Design review of a nanobody against a DUF4183 domain

The site on this DUF4183 domain-containing protein from Burkholderiaceae posed a mixed chemical problem. Its strands carried aromatic and aliphatic side chains alongside charged ones, and its loops were partly polar. A binder had to cover the hydrophobic surface while supplying partners for the polar groups it shielded from water.

The target sequence was: MALPDFIFTGEAVLSANGTSQYVAVPATGTPTQVILTNLGPAVAYVGYGTTVTVATGHPLVQNVPVVMNLNSATNIAAITTGDPAQIRITAGK

The starting nanobody was: QVQLVESGGGLVQAGGSLRLSCAASGSILSDYFTGWYRQAPGKQRELVAAIFSEGRIGYADSVKGRFTLSRDNAKNTVYLQMNSLKPEDTAVYYCNVASYREYWGQGTQVTVSS

In silico complex, binder last:
Amino acid sequence: MALPDFIFTGEAVLSANGTSQYVAVPATGTPTQVILTNLGPAVAYVGYGTTVTVATGHPLVQNVPVVMNLNSATNIAAITTGDPAQIRITAGK
Amino acid sequence: QVQLVESGGGLVQAGGSLRLSCAASGSILSDYFTGWYRQAPGKQRELVAAIFSEGRIGYADSVKGRFTLSRDNAKNTVYLQMNSLKPEDTAVYYCNVASYREYWGQGTQVTVSS
């Protein structure tokens, strides 16, 4: 069964490094999901909220997008093992 | 290094159609994010349509059902077919490729007269 197209409501950018960073998900349009795209170069580890660790985060490898249900979360956090990663967050439903 | 060239913009009457092209030079992996953004005067740039690296396609709610994104990997080109155009679609449309770096085209003007 083909999935319906994703409907964009907003986007944010998160610059991740070896210290946990976070960004607010744009609330406009009442998104229920985010598509996370790690532009690299480092692997990032992502989670809900304002804090994540390498041990608790979901790995986000370069150029392999991950869809996460927000489940009422308002922030996405990311960390790397040290090297930088630029994460594009596309909010929608 | 990648250079992006948009084409296909212009003036069209409401209800008309245009097809935008974004041709890439250099090396583009077929799985990279490619998208179209637009910006009208005095407004923030908005994501209009995109194909994500794993093949998922998304649209802004305001254009779904009217705009169709497609990609021709043999030509390193992404197309945006815009049907049933409305005056509120008037904007400069920009192609974006997000890979190791983020690349933007120079923009192509779309003007829809009522």
């Amino acid at each position: 069964m083909a999935l319906p197209d994703f409907i964009f409501t907003g986007e944010a950018v998160l610059s991740a490094n070896g210290t946990s960073q976070y960004v607010a998900v744009p609330a406009t349009g009442t998104p229920t999901q985010v598509i996370l795209t790690n532009l690299g170069p480092a692997v990032a580890y992502v989670g809900y909220g304002t804090t994540v660790t390498v041990a608790t985060g979901h790995p986000l490898v370069q150029n392999v997008p991950v869809v996460m249900n927000l489940n009422s979360a308002t922030n996405i956090a990311a960390i790397t093992t040290g090297d930088p990663a630029q994460i594009r967050i596309t909010a929608g439903k | 290094q990648v250079q992006l060239v948009e084409s296909g913009g212009g003036l069209v009457q409401a209800g008309g159609s245009l097809r935008l092209s974004c041709a890439a030079s250099g090396s583009i992996l077929s799985d990279y994010f490619t998208g179209w953004y637009r910006q009208a005067p005095g407004k923030q740039r908005e994501l209009v349509a995109a194909i994500f690296s794993e093949g998922r396609i998304g649209y802004a709610d305001s254009v779904k059902g009217r705009f169709t994104l497609s990609r021709d990997n043999a030509k390193n080109t992404v197309y945006l077919q815009m049907n049933s155009l409305k005056p509120e679609d008037t904007a400069v449309y920009y192609c974006n490729v997000a890979s190791y770096r983020e690349y933007w085209g120079q923009g192509t003007q779309v003007t829809v007269s009522s």

All structures and outcomes were computed from predicted complexes, and none was measured. Residues were numbered sequentially along each chain, without an antibody scheme.

At the start, binder I57 and Y59 in CDR2 paired through their backbones with the target strand carrying F6 and F8. Binder L47, A50 and F52 gathered around target F8, while CDR3 reached target L39, Q62 and R88. Each mutant was built from and compared with the best design so far, called the reference.

The E102Y mutant was predicted to bind about as well as the reference and was not kept. In CDR3, a salt bridge to target R88 became a hydrogen bond, with added packing against target L39. Binder Y37 also replaced binder N96 as a partner of that arginine, and binder L47 reached target E11. These exchanges may have cancelled out.

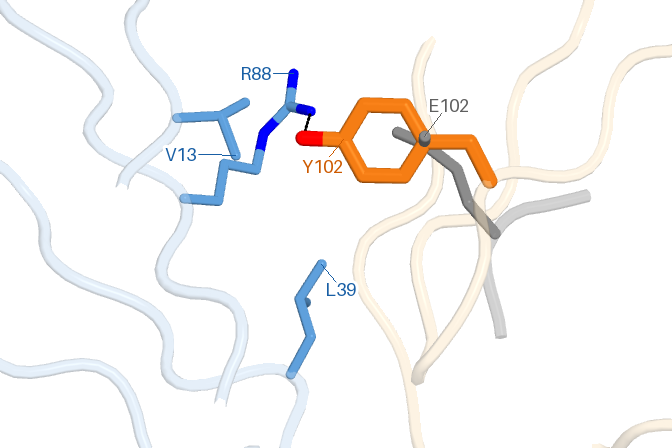
E102Y is shown with the old side chain in gray, the new one in orange, and target V13, L39 and R88 in blue. Throughout, dashed lines are the polar contacts of just the one model drawn; a bond that most other predictions lack is treated as absent in the text.

S53T/E54Q/N96V/Y100F was flagged for a predicted loss of affinity. The original CDR2 and CDR3 residues had contacted target N63, P65, R88 and Q62, respectively. The mutant could not be placed reliably. Valine's inability to keep the side-chain hydrogen bond to target R88 was one possible cause.

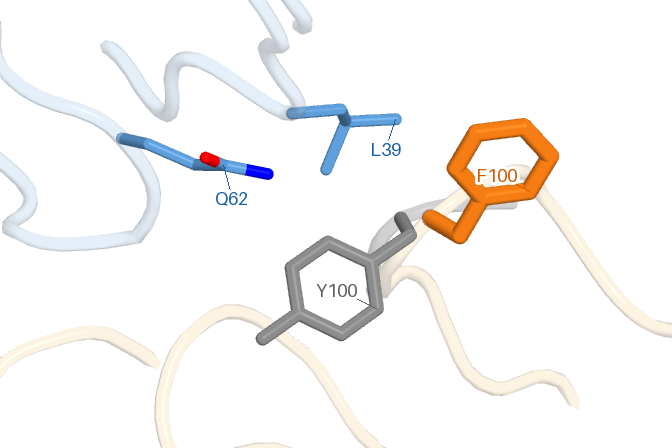
Y100F is shown with target L39 and Q62, the mutant overlaid on the reference pose.

With R56Y/Y100H applied, predicted binding was reduced. Binder R56 in CDR2 had only grazed target L3, F6, I35 and V67, while binder Y100 had rested against target Q62. The new complex was too uncertain to assign the loss to either change.

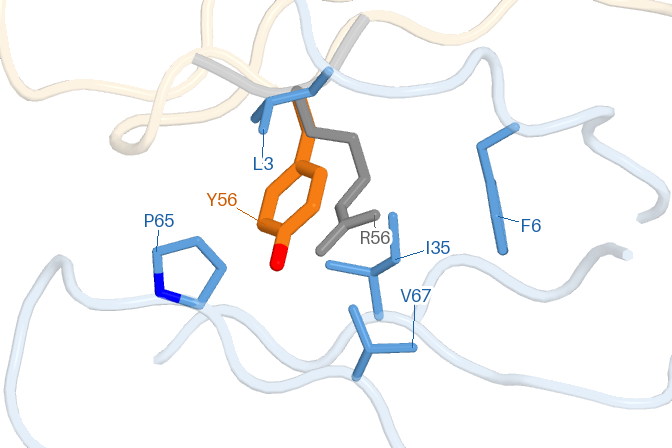
R56Y is shown with target L3, F6, I35, P65 and V67.

Given D31T/S53K/N96S/S99I, binding was expected to diminish. Binder D31 in CDR1 and S99 in CDR3 had made only light contact, but binder S53 had hydrogen-bonded to the target N63 backbone, and binder N96 to target R88. No dependable pose emerged, though lysine may have been too long, or serine too short, to preserve those bonds.

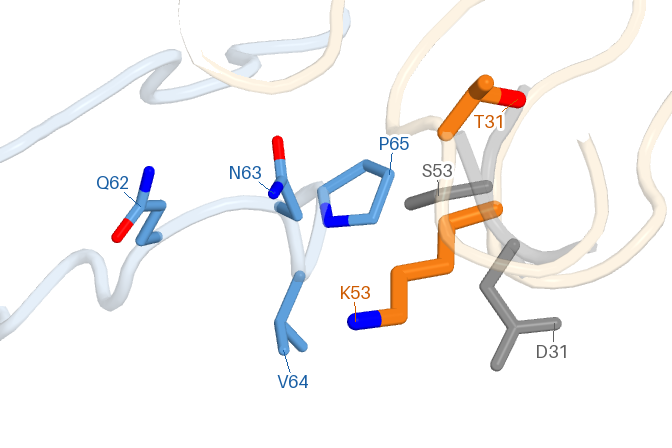
S53K and D31T are shown with target Q62 through P65, overlaid on the reference pose.

Y59F/Y100D was classed as affinity-enhancing in the prediction and became the reference. Binder F59 retained the packing on target D5 and the backbone bonds to target F6 and F8, so these did not require the hydroxyl. At binder position 100, packing against target Q62 gave way to a backbone hydrogen bond. Framework Y37 gained a bond to target R88, while binder A98 eased away from target L39. Neither change could be credited alone.

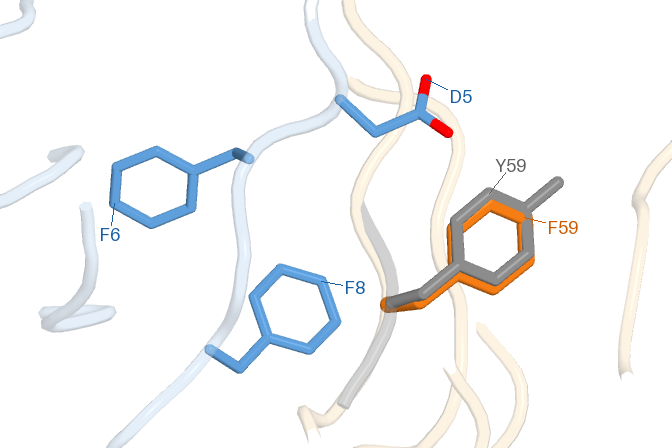
Y59F is shown with target D5, F6 and F8.

The F59M/A98W mutant was predicted to be a far weaker binder than the reference. It removed the ring lying against target D5 and put a bulky indole where CDR3 alanine had skimmed target L39 and N63. Lost packing or crowding was plausible, but the structure was too uncertain to tell.

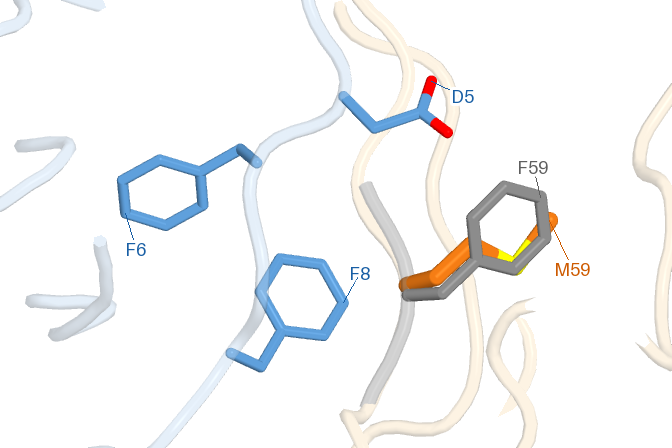
F59M is shown with target D5, F6 and F8.

R56Y/G58W/N96D/S99L was flagged for a large predicted loss of affinity. Binder N96 had bonded to target R88, and binder S99 had made backbone bonds with target Q62 and N63. Binder G58 sat within the paired stretch of CDR2, close to target F6 and F8. Tryptophan may have obstructed that pairing, although there was no trustworthy pose to confirm it.

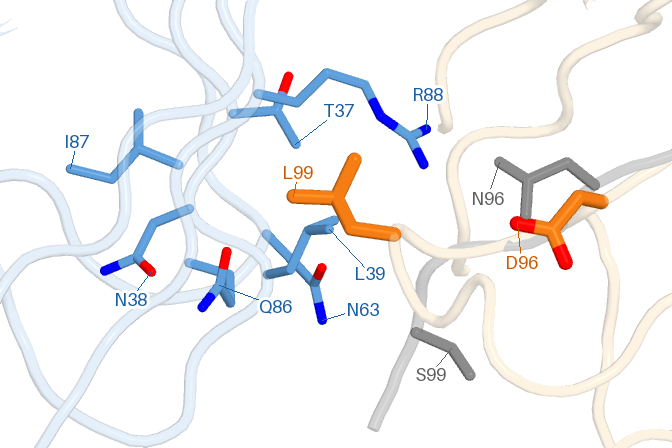
S99L and N96D are shown overlaid on the reference pose, with target residues including T37, L39, N63 and R88.

With R56V applied, modelled binding was reduced. The arginine had brushed target F6, I35 and V67, and the shorter valine brushed only target F6 and I35. Such marginal contacts did little to explain the loss.

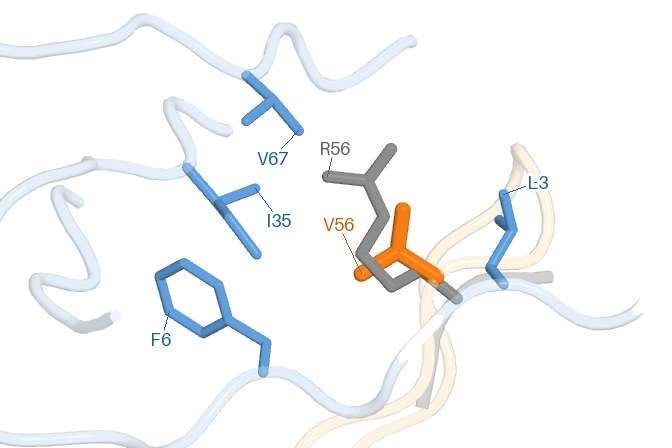
R56V is shown with target L3, F6, I35 and V67.

Given E54N, binding was expected to improve, and the change was carried forward. Both residues at this CDR2 position packed against target P65. A shorter, neutral amide may have been cheaper to shield from water beside proline than a carboxylate, but the contacts alone did not account for the gain.

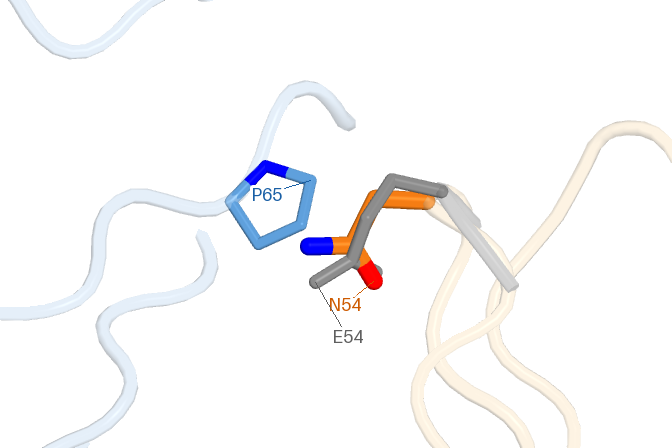
E54N is shown with target P65.

I57T/F59Y was classed as affinity-reducing in the prediction. Backbone pairing with target F6 and F8 persisted, and binder T57 added a hydrogen bond to target D5. Both changes introduced hydroxyls, whose desolvation may have cost more than the new bond returned.

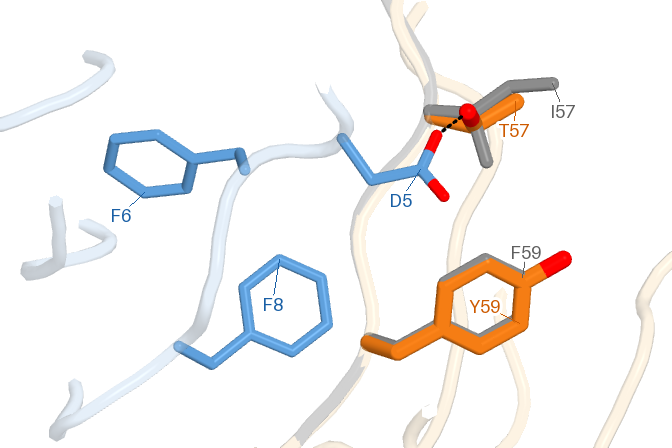
F59Y and I57T are shown with target D5, F6 and F8.

The R56Y/I57T/G58I/F59Y mutant was predicted to bind far more weakly than the reference. In that reference, binder R56 lay against target L3 and F6 and bonded to the target P4 backbone, next to the paired stretch at binder positions 57 to 59. Rewriting the whole segment left no reliable placement. Bulk in place of glycine was again a suspect, though it was not isolated.

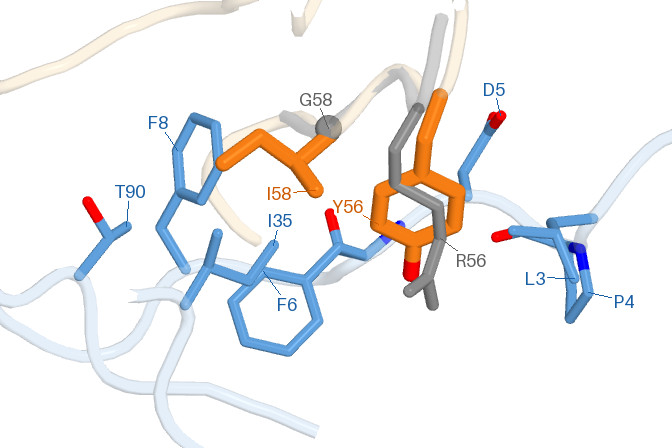
R56Y and G58I are shown overlaid on the reference pose, with target residues including L3, P4, F6 and F8.

Y32R/S53T/F59A/S99M was flagged for a large drop in computed affinity. Binder Y32, S53 and S99, one from each CDR, had all engaged target N63, and binder F59 had packed on target D5. Disturbing both regions together may have been too much, but the mutant's contacts could not be established.

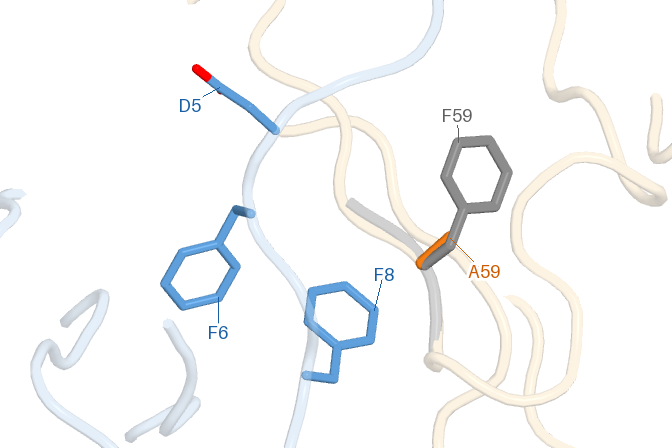
F59A is shown with target D5, F6 and F8.

With S53L applied, predicted binding was sharply reduced. Leucine packed against target P65 but gave up the hydrogen bond to the target N63 backbone, and binder S99 lost its backbone bond to target Q62. Hydrophobic contact appeared a poor substitute for a small polar group at this loop.

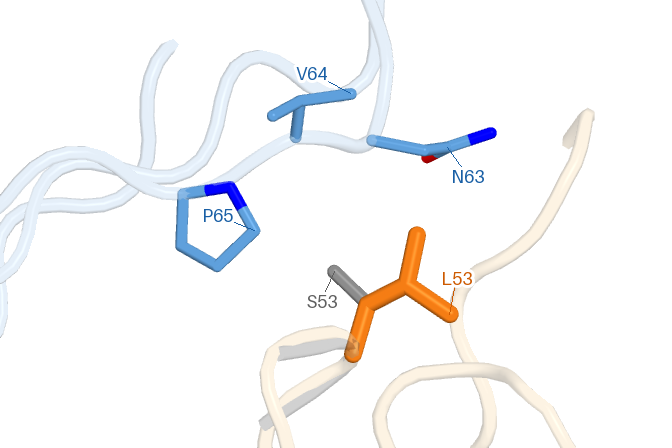
S53L is shown with target N63, V64 and P65.

Given S53T alone, binding was expected to diminish greatly. Threonine kept the hydrogen bond to the target N63 backbone, so the contacts left the loss unexplained. Its extra methyl may have fitted poorly among the neighbours present in this reference.

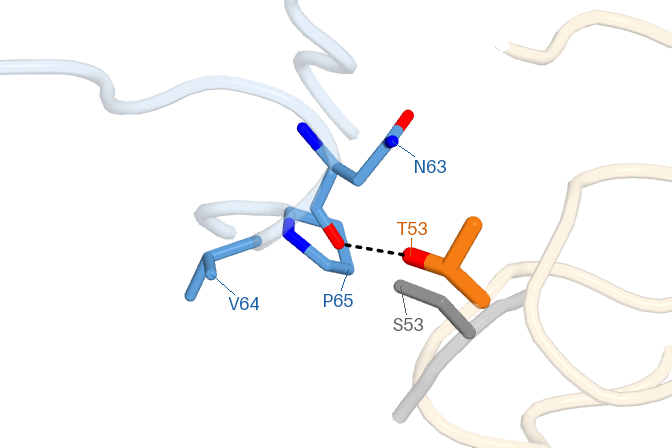
S53T is shown with target N63, V64 and P65.

F52L was classed as strongly affinity-reducing in the prediction. The CDR2 phenylalanine had covered target F8, I35 and T90, and with leucine no convincing pose was found. This suggested that the patch needed a broad, flat ring as well as hydrophobicity.

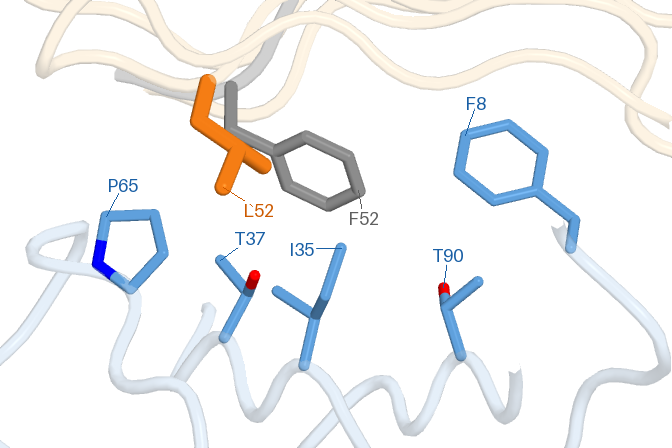
F52L is shown with target F8, I35, T37, P65 and T90.

The F52Y/S53T/R56V/I57V mutant was predicted to be a stronger binder and became the reference. Binder Y52 kept target F8 and I35 and packed on target P65 in place of T90. Binder T53 and V57 preserved the bonds to the target N63 and F6 backbones. Binder V56 gave up arginine's packing and hydrogen bond, and binder Y32 no longer packed on target N63. Because S53T and R56V had each been unfavorable alone, the gain suggested that these changes depended on their neighbours. Tyrosine may have reseated the loop, but its contribution was not isolated.

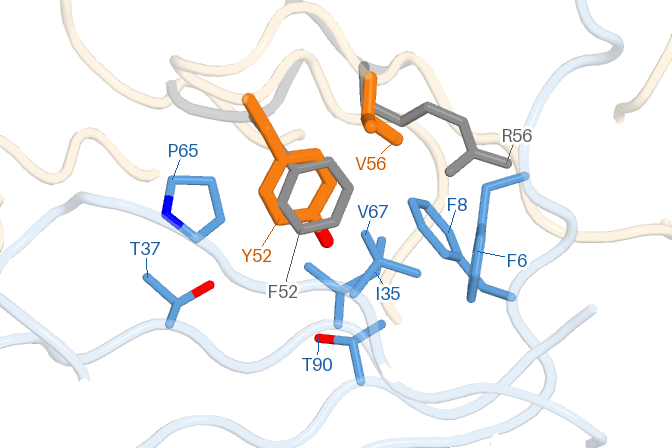
F52Y and R56V are shown with target residues including F6, F8, I35, P65 and T90.

That mutant was the best overall. It carried F52Y/S53T/E54N/R56V/I57V/Y59F/Y100D, had a confidently modelled interface, and was predicted to bind far better than the start.

Its sequence was: QVQLVESGGGLVQAGGSLRLSCAASGSILSDYFTGWYRQAPGKQRELVAAIYTNGVVGFADSVKGRFTLSRDNAKNTVYLQMNSLKPEDTAVYYCNVASDREYWGQGTQVTVSS

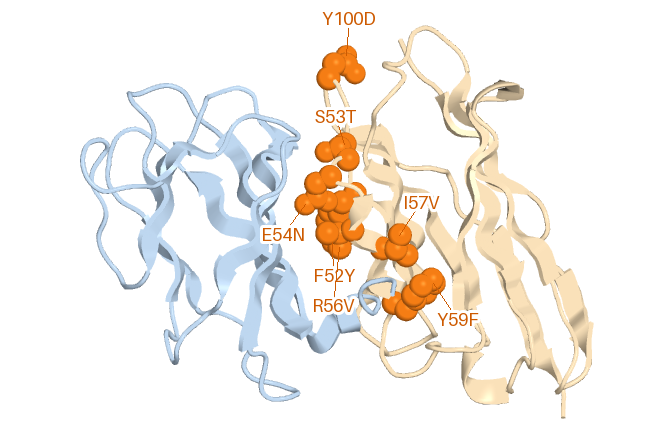
The final complex is shown with the target in pale blue, the binder in pale orange, and side chains differing from the start as orange spheres.

The predictions favored an interface built on CDR2, with binder positions 57 and 59 pairing along the backbone of target F6 and F8. The best design had nonpolar side chains at both, with glycine between them. An aromatic ring was favored at binder 52 over target F8 and I35, a small hydroxyl side chain at binder 53 for the target N63 backbone, and asparagine over glutamate at binder 54 beside target P65. Threonine at binder 53 and valine at 56 were favored only together with the changes at 52 and 57.

Around this core, binder L47 and A50 covered target F8, and binder D61 and K64 lay against target I7. Polar binder residues Y37, N96 and E102 met target R88, with the tyrosine also bonding to target E11, while binder A98 and D100 made backbone bonds to target N63 and Q62. The predictions disfavored leucine at binder 52 or 53. On the less direct evidence of combined changes, they also argued against bulk at binder 58 or 98, removing the ring at 59, and replacing binder N96.